# Antibody replacements against an O-acyltransferase WSD1-like domain

The surface this antibody Fv covers combines strands, helices and loops, with a hydrophobic patch set among arginines and acidic side chains. It belongs to an O-acyltransferase WSD1-like N-terminal domain-containing protein from Actinomycetota.

Target sequence: MPAERLTALDASFLYLEKPGVHMHVAGLSIFGPREDGTHLTYDDVERVVEARLRLAPRLRRKLLAVPGNISRPVWVDDDRFDLDFHLRRASVPSPGGRFELERAAGRVLSRPLDRTKPLWELYVFEDLAEDRTAVLLKLHHAMADGIGG

Starting Fv: VH: DVQLQESGPSLVKPSQTLSLTCSVTGDSIADNQNSWIRKFPGNRLEYMGYVDEDGLLNYNPSLKSRISITRDTSKNQYYLDLNSVTTEDTATYYCANLQKDYWGQGTLVTVSA VL: DIVLTQSPATLSVTPGNSVSLSCRASQSVIDHLHWYQQKSHESPRLLIKAASTLMSGIPSRFSGSGSGTDFTLSINSVETEDFGMYFCQQDRKTPYTFGGGTKLEIK

This is the structural model for those sequences.
Amino acid sequence: MPAERLTALDASFLYLEKPGVHMHVAGLSIFGPREDGTHLTYDDVERVVEARLRLAPRLRRKLLAVPGNISRPVWVDDDRFDLDFHLRRASVPSPGGRFELERAAGRVLSRPLDRTKPLWELYVFEDLAEDRTAVLLKLHHAMADGIGG
Amino acid sequence: DVQLQESGPSLVKPSQTLSLTCSVTGDSIADNQNSWIRKFPGNRLEYMGYVDEDGLLNYNPSLKSRISITRDTSKNQYYLDLNSVTTEDTATYYCANLQKDYWGQGTLVTVSA
Amino acid sequence: DIVLTQSPATLSVTPGNSVSLSCRASQSVIDHLHWYQQKSHESPRLLIKAASTLMSGIPSRFSGSGSGTDFTLSINSVETEDFGMYFCQQDRKTPYTFGGGTKLEIK
């Protein structure tokens, strides 16, 4: 199951249209039920993310502006990192089909990331139509473009 | 100053839908996580759910089949519907913003035949 | 769900004495544990945020400590206006949950 969940996240890239004024990169992955009738849950995603945070320390780093803007911002560790801020459980309005999911994703993507925190958010949409789960990654372009680290 | 005010019926019959409104002044519900909380007789508090700044929902799983939270940002109001109520739903209902510590005064709703 | 267990359920105290109220979480909430006071016929009021941060306007006789699963609210020299219900609340994971409460009453 862990390998299958990782493969589904990687293989099911669905890029939403970027918001017009924001420097976000997004990926929406939609999962159906597994062979045994179970489905991807928030708890499943949380376990994967917790395991991966150790391997990707930049996900716990934030930008710190240099006073007076005399140089580029620097990446520093977020001593107050809170996974619950970044990994969010959500529902969309009934019936939870593609239209409702795309509207919810659009609203999420149009809201700027909080610059005082690591520049990503991950949403788990449970209870979608046809017993599906969706995962939406919202990531600032600066973090996605491989800021060294 | 921020004020939250609950309104709606104080008596609801079993099997009906309990419907409440939270009217907010002094802050925008479009910028906040907007919660409903209830207090049962015997002083037990239950977090019911919220609608956030993006219109996303988060419901207590114990209520998920019966609860609906919606909002109207043009009126700066958000709403609670709880379907198929029983006498165990008798409680004081609060709207609240837990992040900023704003609470309504609470409204007692009694479910009785 | 994260269960918060408060003890004691009722605490009788003579004004002027000090008390401690306990809140235990069924799994770690780190420091995402908050303390509320609710007096009769009033809405809850936040006393302590994030385990130990005293809210503005709350008397310094209130303090909070703990992390992980075990948390304490302390009241030094209880005053008559302190009687009422005290709840702990966690927002580490949804659904957010409250403890069962401790009633502080005059002895």

All structures and binding outcomes here come from prediction, not experiment. Numbering runs sequentially along each chain, without an antibody scheme. Each mutant is compared with the parent sequence, the best design so far.

## Heavy-chain L56F and light-chain D91S

Let's talk about heavy-chain L56F with light-chain D91S. The pair is predicted to hurt binding. Heavy-chain Leu56, in CDR-H2, rests against target Ala90, Val108, Tyr123 and Phe125, while light-chain Asp91, in CDR-L3, grazes target Asp84. A phenyl ring may crowd the hydrophobic patch, but the mutant cannot be placed reliably.

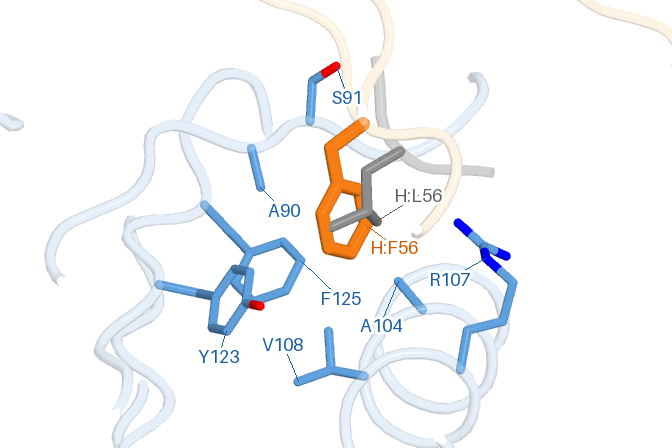
Heavy-chain L56F near target Ala90, Val108, Tyr123 and Phe125, with the old side chain gray, the new one orange and target residues blue. Only one of the repeated predictions is pictured each time, with dashes for its possible hydrogen bonds; some don't hold up in repeat predictions, and the text doesn't count them.

## Heavy-chain D54R and light-chain R92Y

With heavy-chain D54R and light-chain R92Y, interaction is expected to be disfavoured. Heavy-chain Asp54 (CDR-H2) forms a salt bridge with target Arg111, as light-chain Arg92 (CDR-L3) does with target Asp84. No dependable pose emerges, though the first replacement would plausibly put two positive charges together.

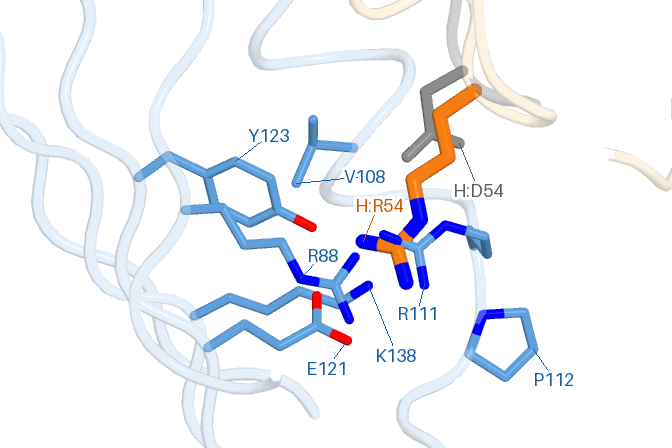
Heavy-chain D54R, laid onto the parent's pose, near target Val108, Arg111 and Tyr123.

## Heavy-chain D54I and light-chain T94K

The mutant carrying heavy-chain D54I and light-chain T94K is a much weaker predicted binder. Isoleucine cannot keep the salt bridge to target Arg111, and lysine adds positive charge where light-chain Thr94 brushes target Arg89. Either could matter, and the new contacts are uncertain.

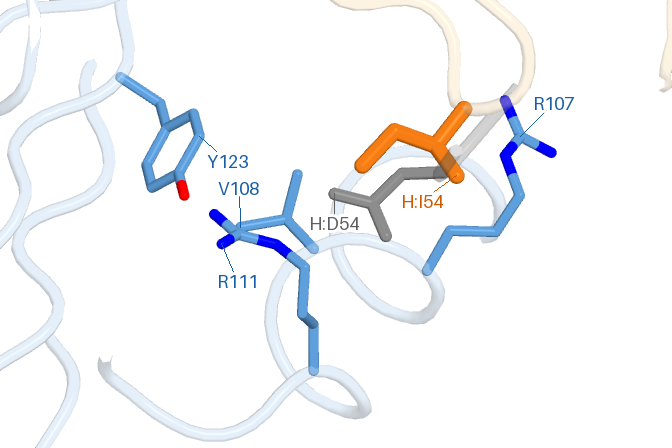
Heavy-chain D54I near target Arg107, Val108 and Arg111.

## Heavy-chain N58R

Consider heavy-chain N58R, which is predicted to hurt binding badly. Heavy-chain Asn58, in CDR-H2, hydrogen-bonds to the backbone of target Arg89. Arginine may be too long for this spot beside the strand, although there is no reliable pose to confirm it.

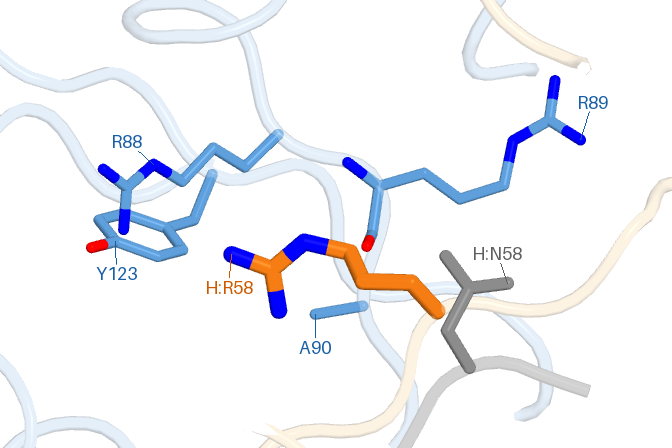
Heavy-chain N58R near target Arg88, Arg89 and Ala90.

## Light-chain I30L and H32Y

Under light-chain I30L and H32Y, the modelled interaction is disfavoured. In CDR-L1, Ile30 has no lasting target contact, while His32 lies against target Asp82. That makes the larger tyrosine the likelier cause, but it is not tested alone and the mutant's placement is unclear.

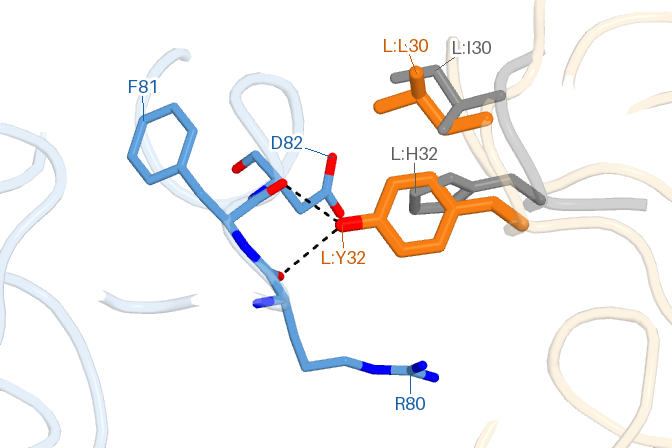
Light-chain I30L and H32Y near target Arg80, Phe81 and Asp82.

## Heavy-chain L56M and light-chain R92H

Relative to the parent sequence, heavy-chain L56M with light-chain R92H is a far weaker predicted binder. Methionine puts a flexible chain where branched leucine meets the hydrophobic patch, and histidine likely gives up the salt bridge to target Asp84. Without a trustworthy pose, this mutant alone cannot separate the two effects.

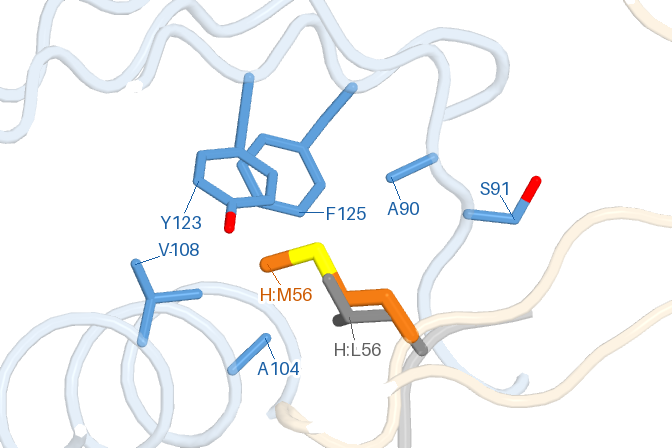
Heavy-chain L56M near target Ala90, Val108, Tyr123 and Phe125.

## Heavy-chain E53Q and light-chain R92H

Now take heavy-chain E53Q with light-chain R92H. The pair is predicted to help binding. In CDR-H2, Glu53 only skims target Arg111, whereas Gln53 settles against it. Light-chain His92 exchanges arginine's salt bridge to target Asp84 for a hydrogen bond to target Asp82.

Neither replacement can take sole credit, although histidine's presence here suggests that methionine contributes to the previous loss. Both are carried into the new parent sequence.

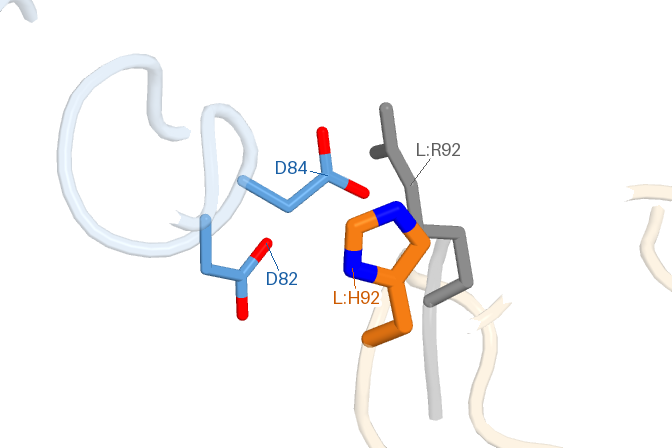
Light-chain R92H near target Asp82 and Asp84.

## Heavy-chain Y50F and N58D

With heavy-chain Y50F and N58D, interaction is expected to be strongly disfavoured. Phenylalanine loses the faint contact that Tyr50, in CDR-H2, makes with target Arg89. Heavy-chain Asp58 only grazes that arginine and loses the backbone hydrogen bond, perhaps because a carboxylate lacks the amide's donor group.

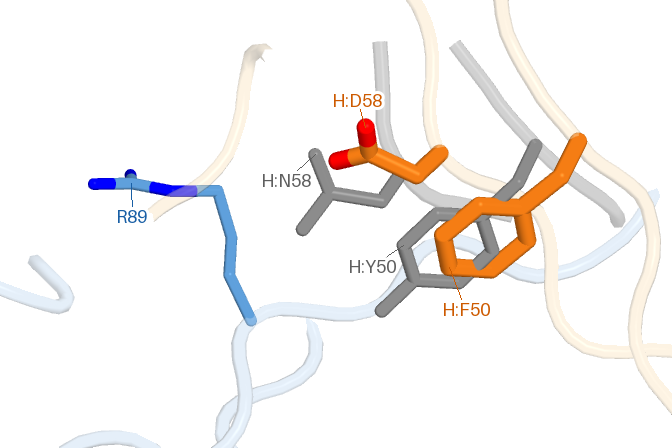
Heavy-chain Y50F and N58D near target Arg89.

## Light-chain K93R

As a variant of the parent sequence, light-chain K93R is predicted to bind about equally well. Both side chains at this CDR-L3 position form a salt bridge with target Glu46 and touch target Asp84, so charge seems to matter more than shape. The parent keeps lysine.

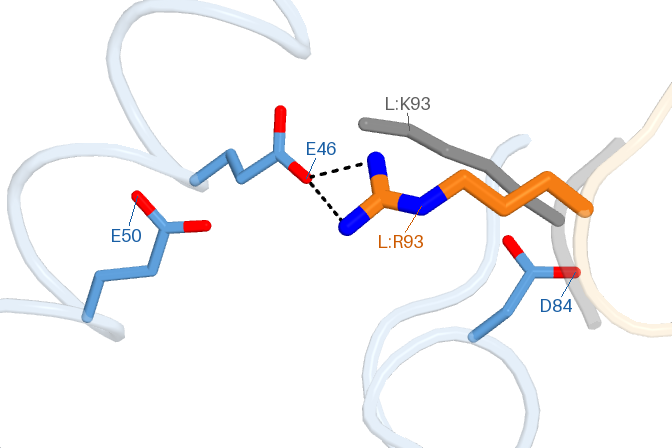
Light-chain K93R near target Glu46, Glu50 and Asp84.

## Light-chain P95K

Let's turn to light-chain P95K. It greatly helps predicted binding. Pro95, in CDR-L3, has no steady partner, whereas lysine lies against target Arg89 despite their like charges. Elsewhere, heavy-chain Leu57 gains contact with target Pro93, and light-chain His32 shifts its packing from target Asp82 to Asp84, adding a hydrogen bond there. Heavy-chain Asn58 loses its bond to the target backbone.

Removing proline may let the loop and its neighbours settle differently, outweighing the repulsion. This mutant becomes the parent sequence.

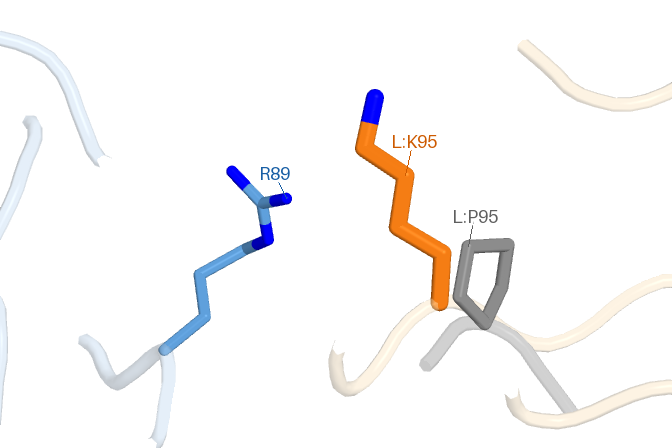
Light-chain P95K near target Arg89.

## Heavy-chain Q53N and light-chain H92N

Under heavy-chain Q53N and light-chain H92N, the computed interaction is strongly disfavoured. The packing of heavy-chain Gln53 against target Arg111 fades to a glancing contact, as does the hydrogen bond that light-chain His92 now makes with target Asp84. Asparagine may be too short at either site.

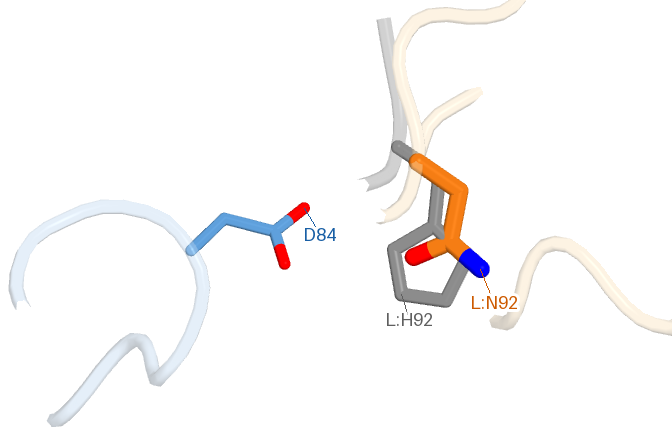
Light-chain H92N near target Asp84.

## Heavy-chain D54E and L56M

The mutant with heavy-chain D54E and L56M is a much weaker predicted binder. Glutamate keeps the salt bridge to target Arg111 but loses contact with target Arg107 and Val108. Methionine retains target Val108 and Phe125 and reaches Ala104, while leaving Ala90 and Tyr123. Preserving charge and hydrophobicity is apparently not enough when the shapes change.

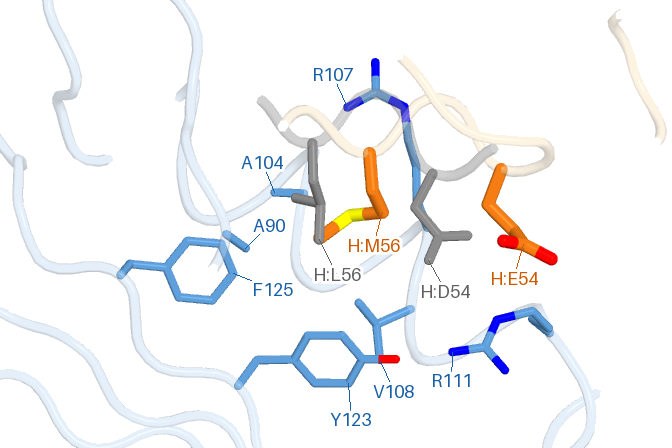
Heavy-chain D54E and L56M near target Ala90, Val108, Arg111 and Phe125.

## Heavy-chain D54S

Consider heavy-chain D54S, which is predicted to hurt binding. Serine still touches target Arg107 but loses target Val108 and the salt bridge to Arg111. New contacts elsewhere, including a backbone hydrogen bond between heavy-chain Tyr59 and target Ser91, do not appear to compensate.

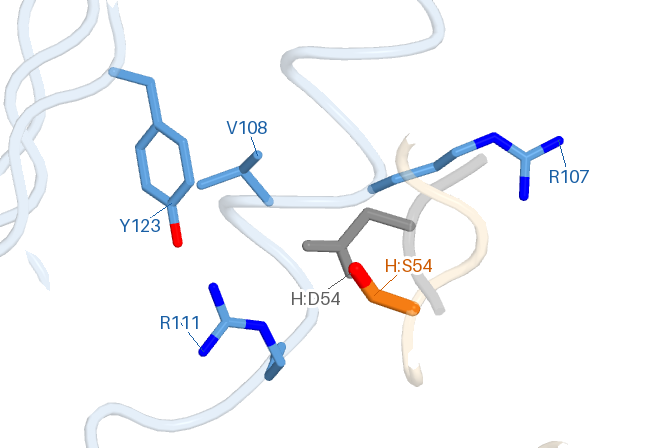
Heavy-chain D54S near target Arg107, Val108 and Arg111.

## Heavy-chain D54Y and L57F

With heavy-chain D54Y and L57F, interaction is expected to be strongly disfavoured. Tyrosine keeps aspartate's neighbours and adds a backbone hydrogen bond with target Arg107, but forms no salt bridge. Phe57, in CDR-H2, preserves the backbone pairing with target Ser91 and adds contact with target Val92. Meanwhile, heavy-chain Leu56 loses target Val108, and light-chain Thr94 loses its bond to the backbone of target Arg89. The added bulk may displace other parts of the interface.

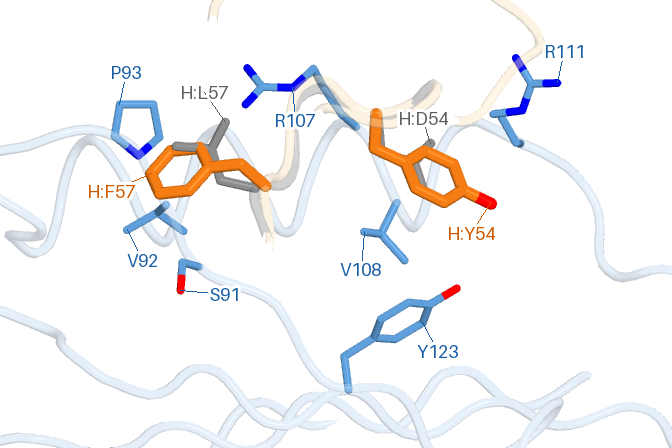
Heavy-chain D54Y and L57F near target Ser91, Pro93, Arg107 and Arg111.

## Heavy-chain D54E

On its own, heavy-chain D54E gives a weaker predicted binder than the parent sequence. Glutamate keeps the packing against target Arg107, Val108 and Arg111, along with the salt bridge, so the contacts do not explain the loss. Holding a longer side chain in place may carry a cost.

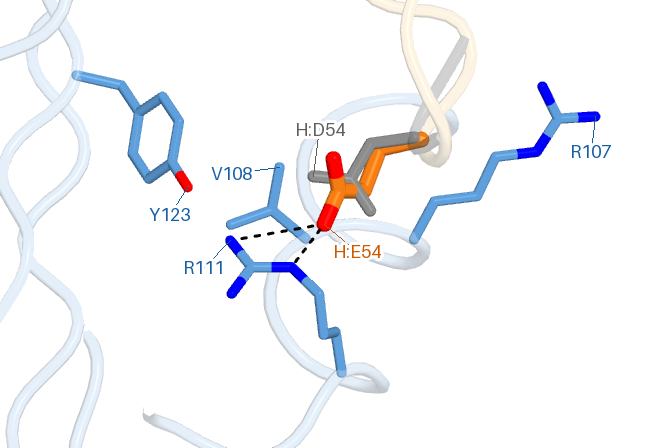
Heavy-chain D54E near target Arg107, Val108 and Arg111.

## Heavy-chain D54A and L56T

Let's talk about heavy-chain D54A with L56T. The pair is predicted to hurt binding severely. Alanine removes the charge facing target Arg111, and threonine offers the hydrophobic patch a smaller, more polar side chain. Both explanations are inferences, since the mutant has no dependable pose.

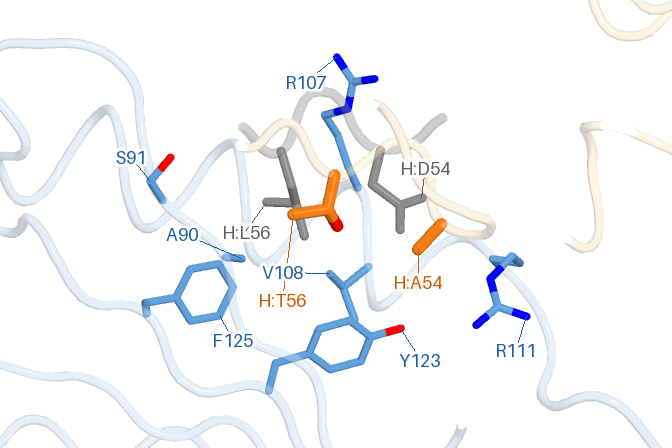
Heavy-chain D54A and L56T near target Val108, Arg111, Tyr123 and Phe125.

## The resulting design and the target's preferences

The best design carries heavy-chain E53Q with light-chain R92H and P95K, and is predicted to bind far better than the starting Fv.

Final Fv: VH: DVQLQESGPSLVKPSQTLSLTCSVTGDSIADNQNSWIRKFPGNRLEYMGYVDQDGLLNYNPSLKSRISITRDTSKNQYYLDLNSVTTEDTATYYCANLQKDYWGQGTLVTVSA VL: DIVLTQSPATLSVTPGNSVSLSCRASQSVIDHLHWYQQKSHESPRLLIKAASTLMSGIPSRFSGSGSGTDFTLSINSVETEDFGMYFCQQDHKTKYTFGGGTKLEIK

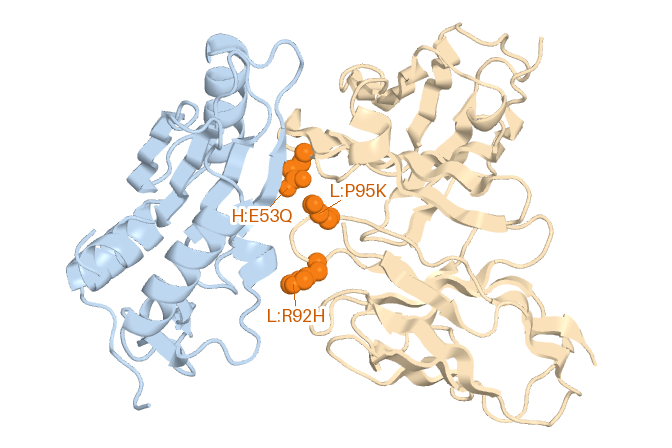
The final complex, with the target pale blue, the binder pale orange and side chains that differ from the start as orange spheres.

On the heavy chain, the predictions favour a short acid, Asp54, against target Arg111, with Gln53 alongside and branched Leu56 on the hydrophobic patch. Heavy-chain Leu57 pairs its backbone with target Ser91, and framework Lys64, never varied, forms a salt bridge with target Asp127.

On the light chain, they favour hydrogen-bonding histidines at positions 32 and 92, facing the target's acidic Asp82 and Asp84 region, and lysine or arginine at position 93 for target Glu46. Light-chain Thr94 bonds to the backbone of target Arg89, and lysine is preferred to proline at position 95.

The predictions argue against changing heavy-chain Asp54, even to glutamate, and against arginine at heavy-chain position 58. Replacing heavy-chain Leu56, adding aromatic bulk, or shortening heavy-chain Gln53 and light-chain His92 also looks unfavourable, though that evidence comes only from paired replacements.